The starting design is a 74-residue minibinder of three helices, set against the nucleoside 2-deoxyribosyltransferase of Aquisalimonas. Its second helix supplies most of the interface, flanked by the first helix, the loop that follows it, and the start of the third. All structures and effects on binding described here are computed, not measured.

Target sequence: MRCYFAGALFNLAEKRFNRELTDAVRARYPGVEFILPQERAAQFLHLEDWSARMFADCIAMIDASDVVVTILDGPDADSGTSLELGYAYARGMPIIGIRTDFRGSEDRGLNLMLANVCTTLLLEPLDDLGALADQVADALRALPAEG

Starting design: SLEERVAEELRELIEELIEEAREHNEPAQDVLTVFEFHLMQRADLLSPARRGQLLEEVEAKAEEAERERQAAAQ

Predicted complex (target, then binder):
């Protein structure tokens, strides 16, 4: 199972969360592979044609993946994430969306296009990483794997 | 110039990320990853030479911070 991990990495807390979540999911689903496209950017950023190379790499990594897993916290996804989800959706790939920043009985809202491209939308508080990792692992196991 | 302003903002970000990583004992690789994401967002506004300079700067500061972090861990 190869997961393309979409989402912005604007701060160190987000990076730490992504590391801790992927570790917890691996503990529950041994052999799962996560591709984080932002961790692949360094190889291109010093090149004249960095943009075309990075775009081609992102498309190739999505094409090589079985599922997209994405953090959709905040009122809007960034434009890069939105494009990646649109591409995956058009390819018929499952998309597991995650929101951790909801509060009370109502959240701040999620853009309708982002909500509707998701095969599954998981809502878990940020402070219960174990429960979130259980839900992600269960969602991955529920995917149609038989061919 | 726009390029100079963007470069200045990114240098300020390097310092902010390094300080945050020290405060929370985060690995230097995470500083590089987050900075590279921000650089990517603005890379078309910077010459290849300026992008290279910023990458060298963040790498040097992150290496220094990682050595400090490892020394403190004993």
């Amino acid at each position: 199972m190869r997961c393309y991990f979409a989402g912005a990495l604007f701060n160190l807390a987000e990076k730490r969360f992504n590391r801790e979540l992927t570790d917890a999911v691996r503990a529950r689903y041994p052999g799962v592979e996560f591709i984080l496209p932002q961790e692949r950017a360094a190889q291109f950023l010093h090149l004249e044609d960095w943009s075309a190379r990075m775009f081609a790499d992102c498309i190739a990594m999505i094409d090589a993946s079985d599922v997209v897993v994405t953090i959709l916290d905040g009122p809007d996804a960034d434009s890069g994430t939105s494009l990646e989800l649109g591409y995956a959706y058009a390819r018929g790939m499952p998309i597991i969306g995650i929101r951790t920043d909801f509060r009370g009985s109502e959240d701040r809202g999620l853009n309708l296009m982002l909500a509707n491209v998701c095969t599954t939308l998981l809502l878990e508080p940020l402070d219960d990483l174990g429960a979130l990792a259980d839900q992600v692992a269960d969602a991955l196991r529920a995917l149609p794997a038989e061919g | 110039s726009l390029e100079e302003r963007v470069a200045e903002e990114l240098r300020e970000l390097i310092e902010e990320l390094i300080e945050e990583a020290r405060e929370h004992n985060e690995p230097a690789q995470d500083v590089l990853t987050v900075f590279e994401f921000h650089l990517m967002q603005r890379a078309d506004l910077l010459s290849p030479a300026r992008r290279g300079q910023l990458l060298e700067e963040v790498e040097a500061k992150a290496e220094e911070a990682e050595r400090e972090r490892q020394a403190a861990a004993q």

At one end of the site, binder L17, E20, V31 and V34 gather around target L12, while binder E26 and D30 form salt bridges with the target's basic patch of K15, R16 and R19. In the middle, binder F37 lies against target A8, L9, F10 and Q38. At the other end, binder E36, M40 and A43 meet target A42, L45, W50 and M54, and binder R51 hydrogen-bonds to the target backbone. Each trial mutates the binder and is compared with the incumbent, the best design so far.

Trial 1, E36Y, is strongly disfavored by the calculation. The glutamate in helix 2 rests against target A42 and L45. A ring might seem suited to these nonpolar neighbors, but the variant cannot be placed reliably on the target, so no contacts are available to explain the result.

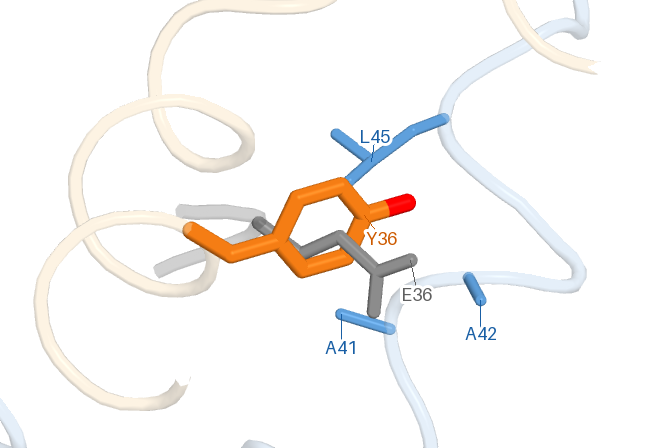
E36Y laid onto the starting pose near target A41, A42 and L45, with the old side chain gray, the new one orange and target residues blue. The close-ups each come from a single predicted structure, whose polar contacts are dashed; a bond that most other predictions lack is treated as absent in the text.

Trial 2, F37Y, is predicted to be neutral. The tyrosine keeps the ring's contacts with target A8, L9 and F10 but loses Q38. The site appears to accommodate a hydroxyl without rewarding it, and the starting design stands.

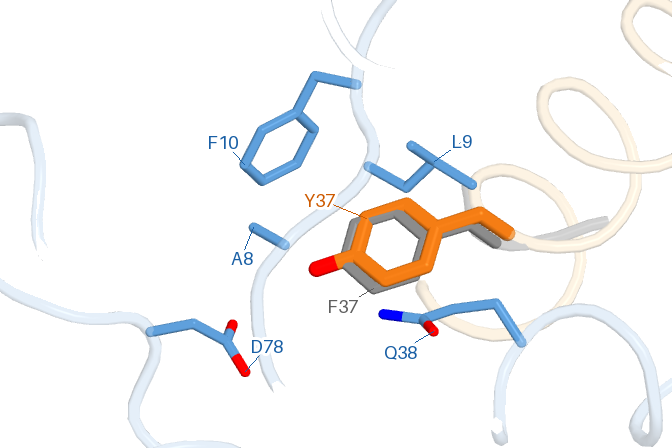
F37Y with target A8, L9, F10, Q38 and D78.

In trial 3, S1G/A21G is predicted to improve binding and becomes the incumbent. Position 1 has no persistent contact with the target, and position 21, in helix 1, only grazes target L12 as either alanine or glycine. The contacts do not explain the gain, and neither mutation can be credited separately.

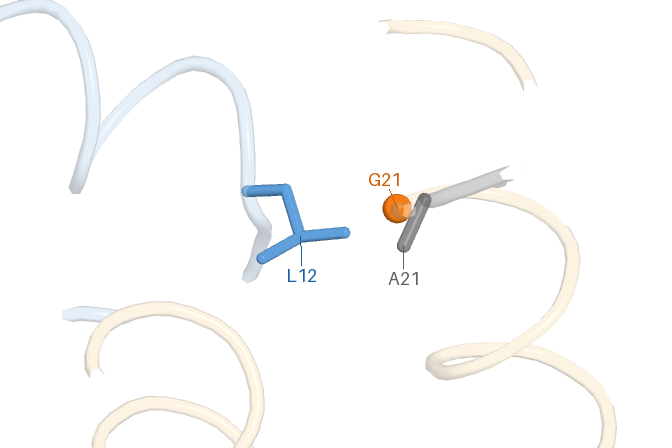
A21G beside target L12.

Trial 4, G21L/V34F, is predicted to impair binding severely. In helix 2, valine touches target N11, L12 and K15; phenylalanine gives up K15 and reaches L9 and F10. The leucine finds no lasting partner. Meanwhile binder E26 shifts toward target L12 and loses its salt bridge to R19, and binder P27 also leaves R19. The added bulk may displace the binder's loop, though either mutation could be responsible.

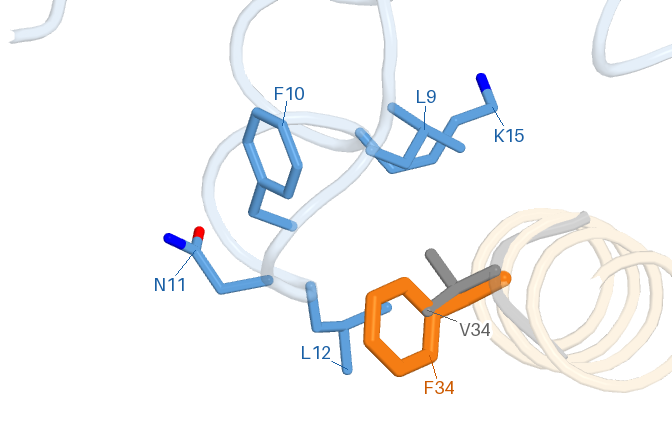
V34F among target L9, F10, N11, L12 and K15.

The calculation strongly disfavors L17Q/E26N in trial 5. Glutamine in helix 1 nearly loses the leucine's contact with target L12. Asparagine in the loop touches L12 and hydrogen-bonds to target R16, but without a charge it cannot keep the salt bridges to R16 and R19. Both the nonpolar and the electrostatic loss could contribute.

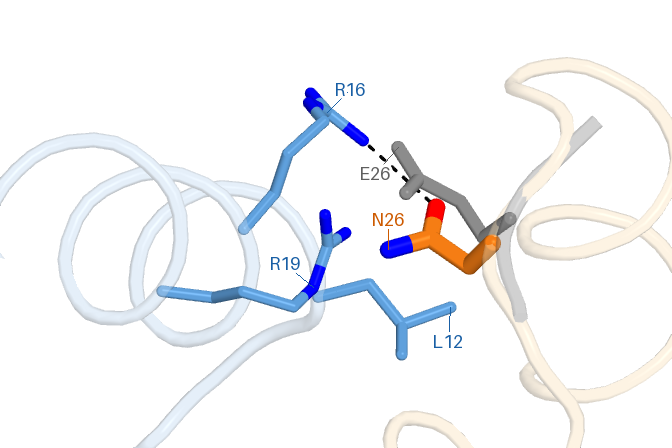
E26N with target L12, R16 and R19.

Trial 6 applies F37Y to the glycine-containing incumbent, and the predicted effect is again neutral. The ring retains target A8, L9 and F10 and loses Q38, and this time its hydroxyl hydrogen-bonds to target D78. A new hydrogen bond need not bring a net gain, since both partners must give up water to form it. The mutation is not retained.

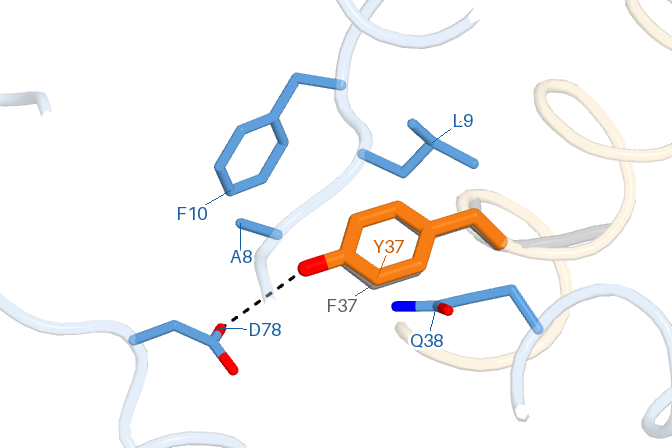
F37Y in the setting of target A8, L9, F10, Q38 and D78.

Trial 7, G21L/T33S, is predicted to be highly deleterious. Threonine in helix 2 touches target K15, Q38 and E39, whereas serine, lacking the methyl group, keeps only K15. The leucine again has no stable contact, and binder E26 and P27 lose the same interactions as in trial 4. That recurrence suggests that bulk at position 21 disturbs the loop, although G21L is not tested alone.

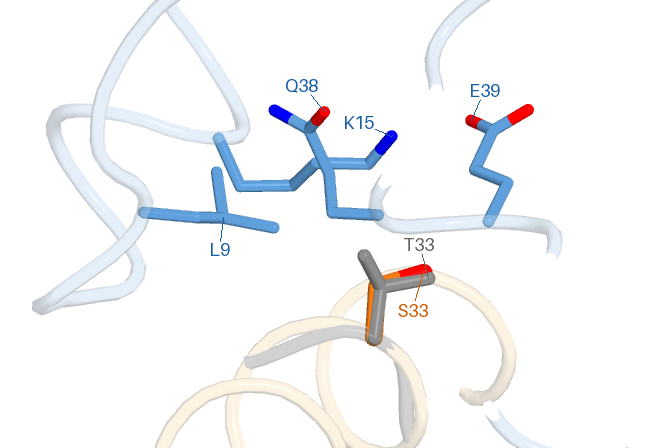
T33S with target L9, K15, Q38 and E39.

In trial 8, D30N/T33Y is disfavored by the calculation. Asparagine in helix 2 still touches target K15 but forfeits the aspartate's salt bridges to K15 and R19. Tyrosine keeps target K15 and E39 while losing Q38, and binder E26 and P27 lose their hold on R19. Removing an acid from a basic patch is a plausible cause, but the larger ring may share the blame.

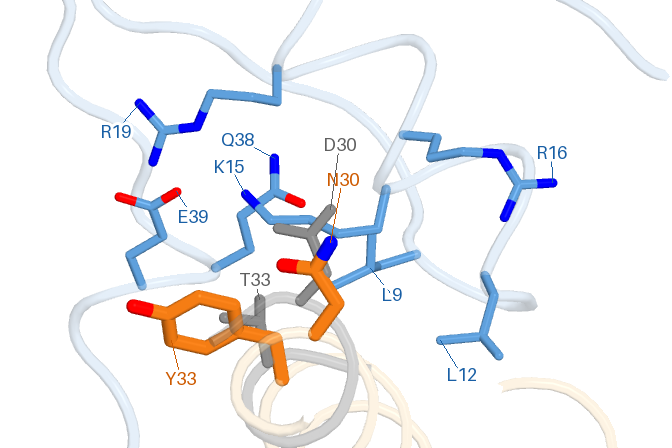
D30N/T33Y near target L9, L12, K15, R16, R19, Q38 and E39.

Trial 9, L17Y/L55H, is predicted to impair binding. Tyrosine preserves the contact with target L12 and adds a hydrogen bond to the backbone of F10. Histidine, in helix 3, touches target L45 as leucine did. The contacts offer no clear explanation, though more polar side chains may be poorer partners for these target leucines.

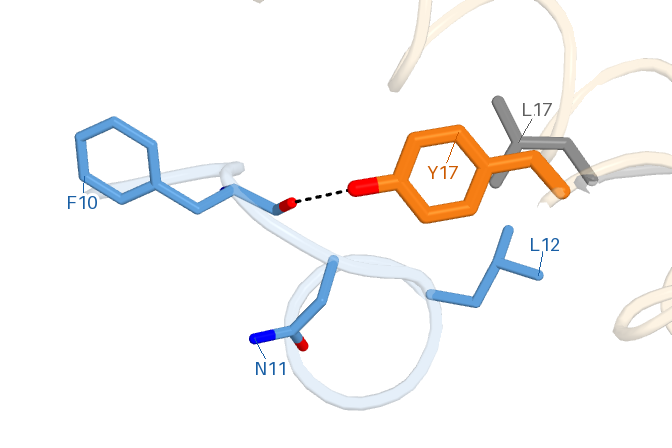
L17Y beside target F10, N11 and L12.

E20W, in trial 10, is predicted to be deleterious. Both side chains lie against target L12 from helix 1, so the large ring gains no new partner. The mutation also removes a negative charge near the target's basic patch, which may account for the loss.

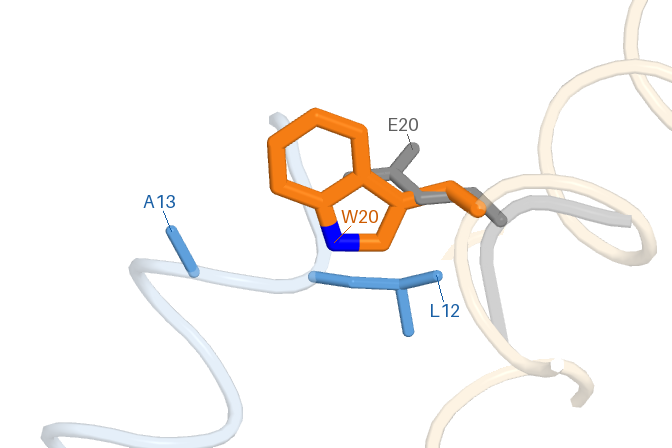
E20W with target L12 and A13.

Trial 11, L17V/E26A, is heavily disfavored by the calculation. Valine still reaches target L12. Alanine also touches L12 but abandons the salt bridges to target R16 and R19, and binder P27 comes away from R19. As in trial 5, positions 17 and 26 change together, so their effects cannot be separated.

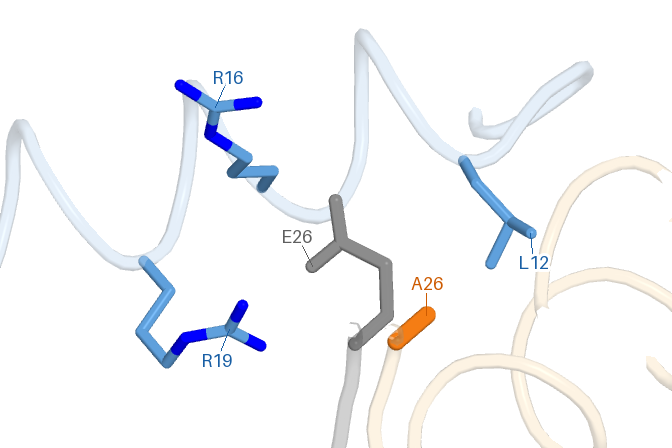
E26A near target L12, R16 and R19.

In trial 12, V31I/R51K is predicted to impair binding. Isoleucine in helix 2 keeps the contact with target L12, although binder E26 and P27 slip against the basic patch. In helix 3, arginine hydrogen-bonds to the backbone of target L45 and L47, while lysine retains only the bond to L45. The broad guanidinium group is probably better able to span this stretch of backbone, but V31I may also contribute.

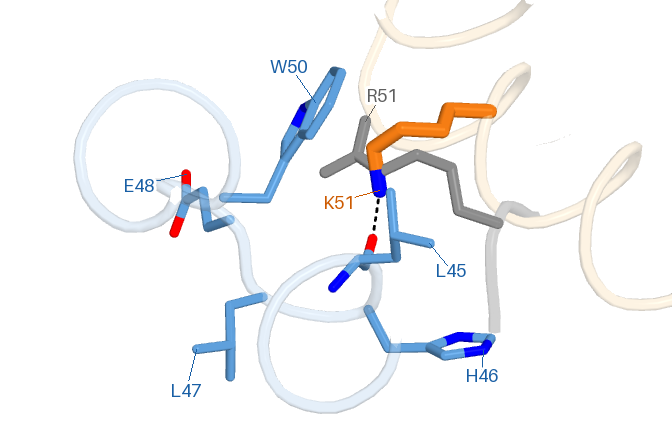
R51K with target L45, H46, L47, E48 and W50.

Trial 13, E26M, is predicted to be deleterious. Methionine lies against target L12 and R16, and the backbone of binder H24 gains a hydrogen bond to R16, but the salt bridges to R16 and R19 disappear. This single mutation isolates position 26 and suggests that nonpolar contact cannot substitute for the carboxylate, consistent with the asparagine and alanine variants.

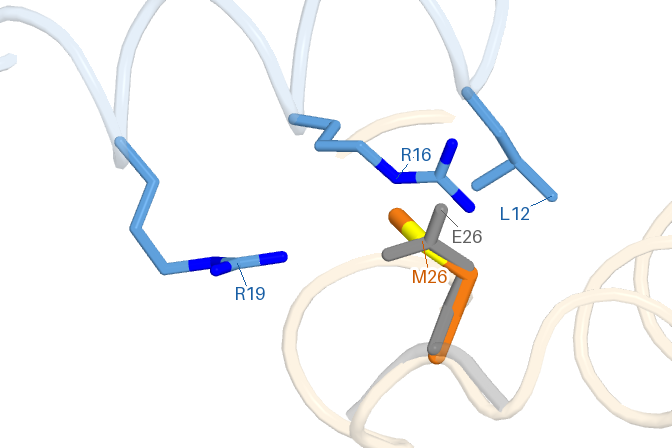
E26M with target L12, R16 and R19.

Trial 14, E36Y/F37Y, is favored by the calculation and becomes the incumbent. Y36 takes over the glutamate's contacts with target A42 and L45, and Y37 keeps target A8, L9, F10 and Q38. Binder M40 gains target Q38 and A41, and binder L55 gains H46, suggesting closer seating. Separately, E36Y was strongly disfavored in the starting design and F37Y was neutral. The tyrosines may cooperate, or the glycines added in trial 3 may alter the response to Y36.

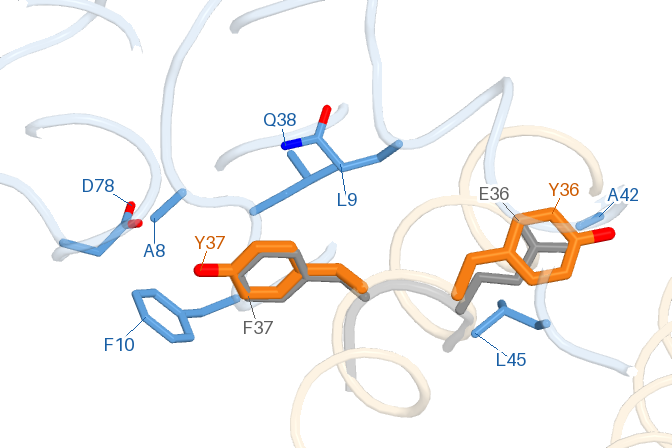
E36Y/F37Y with target A8, L9, F10, Q38, A42, L45 and D78.

In trial 15, V34S is predicted to impair binding. Serine exchanges the valine's contacts with target N11, L12 and K15 for a hydrogen bond to K15. Binder E26 and D30 make new polar interactions with K15, but binder L17 and E20 both lose target L12. The valine appears to hold together a nonpolar cluster that these polar gains do not replace.

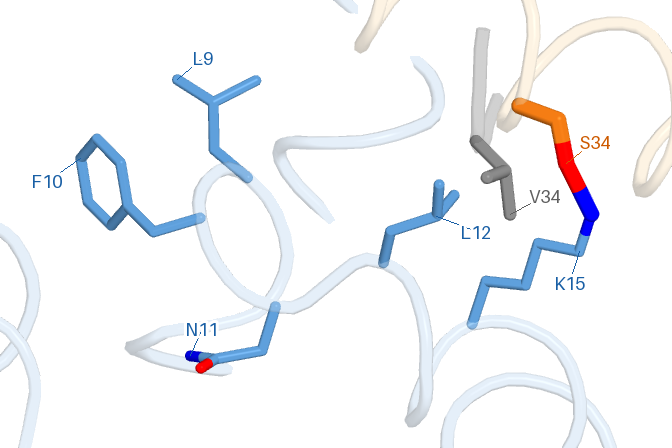
V34S among target L9, F10, N11, L12 and K15.

Trial 16, P48A, leaves predicted binding essentially unchanged. Alanine at the start of helix 3 touches target E48 just as proline does, while binder Y36 loses target L45 and binder M40 loses Q38. The proline ring seems dispensable, but with no advantage to alanine the incumbent remains.

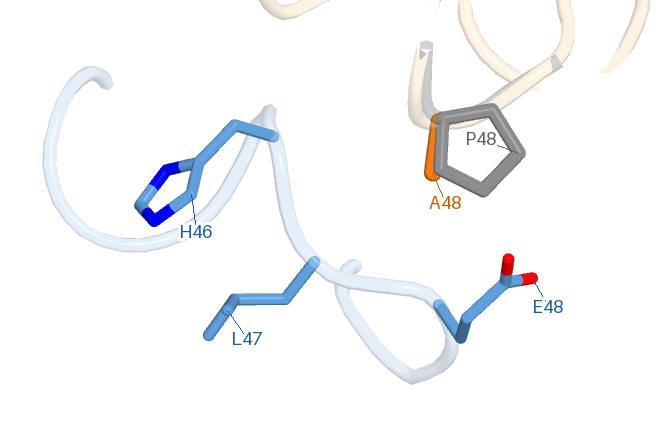
P48A beside target H46, L47 and E48.

Trial 17, E59R, is predicted to be beneficial and is carried forward. The glutamate in helix 3 only brushes target A42, and arginine has no persistent target contact. Elsewhere, the backbone of binder T33 gains a hydrogen bond to target Q38, and binder Y36 trades target L45 for E39 and A41. Binder V31 loses target L12, and binder Y37 loses L9. The benefit is presumably indirect, through altered seating or longer-range electrostatics.

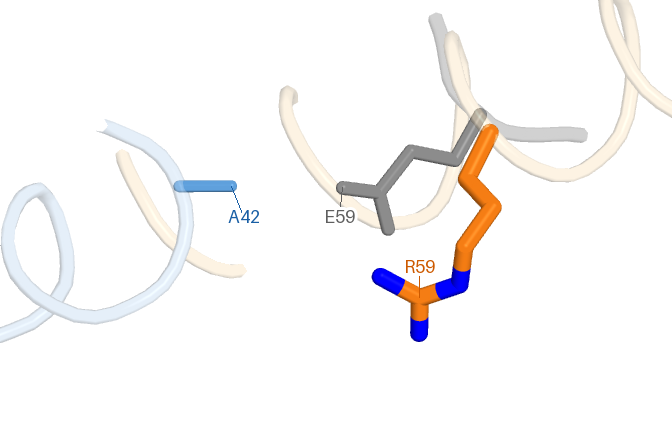
E59R near target A42.

The calculation strongly disfavors V34Q/A43R in trial 18. In the incumbent, these helix 2 positions place valine against target N11, L12 and K15 and alanine against target W50. Longer, polar side chains may fit poorly in both places, but the variant yields no trustworthy bound structure with which to check this.

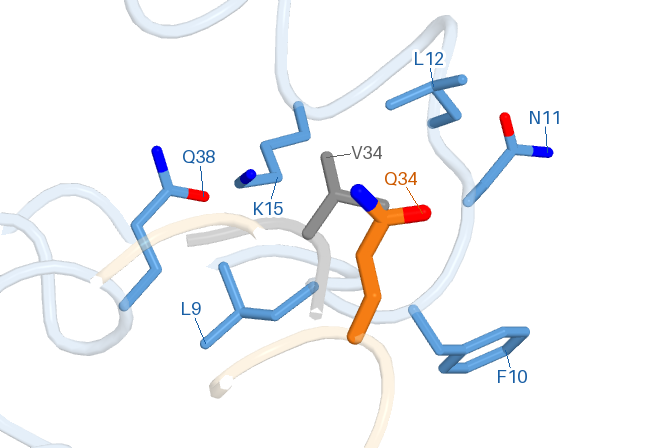
V34Q with target L9, F10, N11, L12, K15 and Q38.

Trial 19, E20R, is predicted to be deleterious. Arginine makes only glancing contact with target L12, and the contacts that binder T33 and Y36 gained in trial 17 are lost. Tryptophan was also disfavored here, so the common factor may be loss of the acid near the basic patch, even though E20 forms no salt bridge with it.

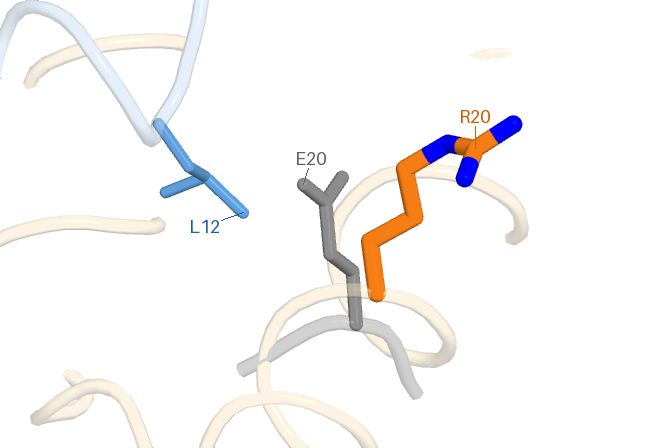
E20R beside target L12.

The best design overall is the incumbent from trial 17, carrying S1G/A21G/E36Y/F37Y/E59R. Its interface is modelled with confidence, and it is predicted to bind much better than the starting design.

Final design: GLEERVAEELRELIEELIEEGREHNEPAQDVLTVFYYHLMQRADLLSPARRGQLLEEVRAKAEEAERERQAAAQ

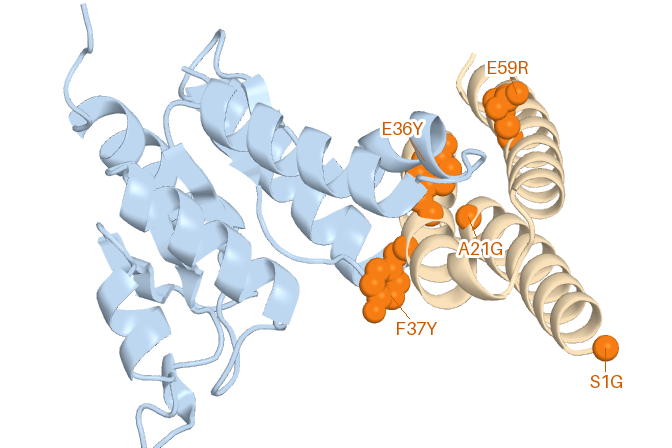
The final complex, with the target pale blue, the binder pale orange and side chains that differ from the start shown as orange spheres.

For this target, the predictions favor acids facing K15, R16 and R19, most clearly binder E26 and probably D30. Around target L12 they favor a compact nonpolar V34, with glutamate retained at binder position 20. Leucine at 17, glycine at 21 and threonine at 33 also look preferable, though that evidence comes from combined mutations.

Toward the middle of the site, the calculations accept either phenylalanine or tyrosine at binder position 37 against target A8, F10 and Q38, and favor Y36 beside target A41 and A42 only in the company of other changes. Beyond it, binder L39, M40, A43 and L55 cover the nonpolar surface of target L45, W50 and M54, while binder R51 bonds to the target backbone. Arginine is favored over glutamate at position 59 without a steady contact of its own. The predictions advise against neutralizing the acids, adding bulk at 21 or 34, and trading the nonpolar contacts around target L12 for hydrogen bonds.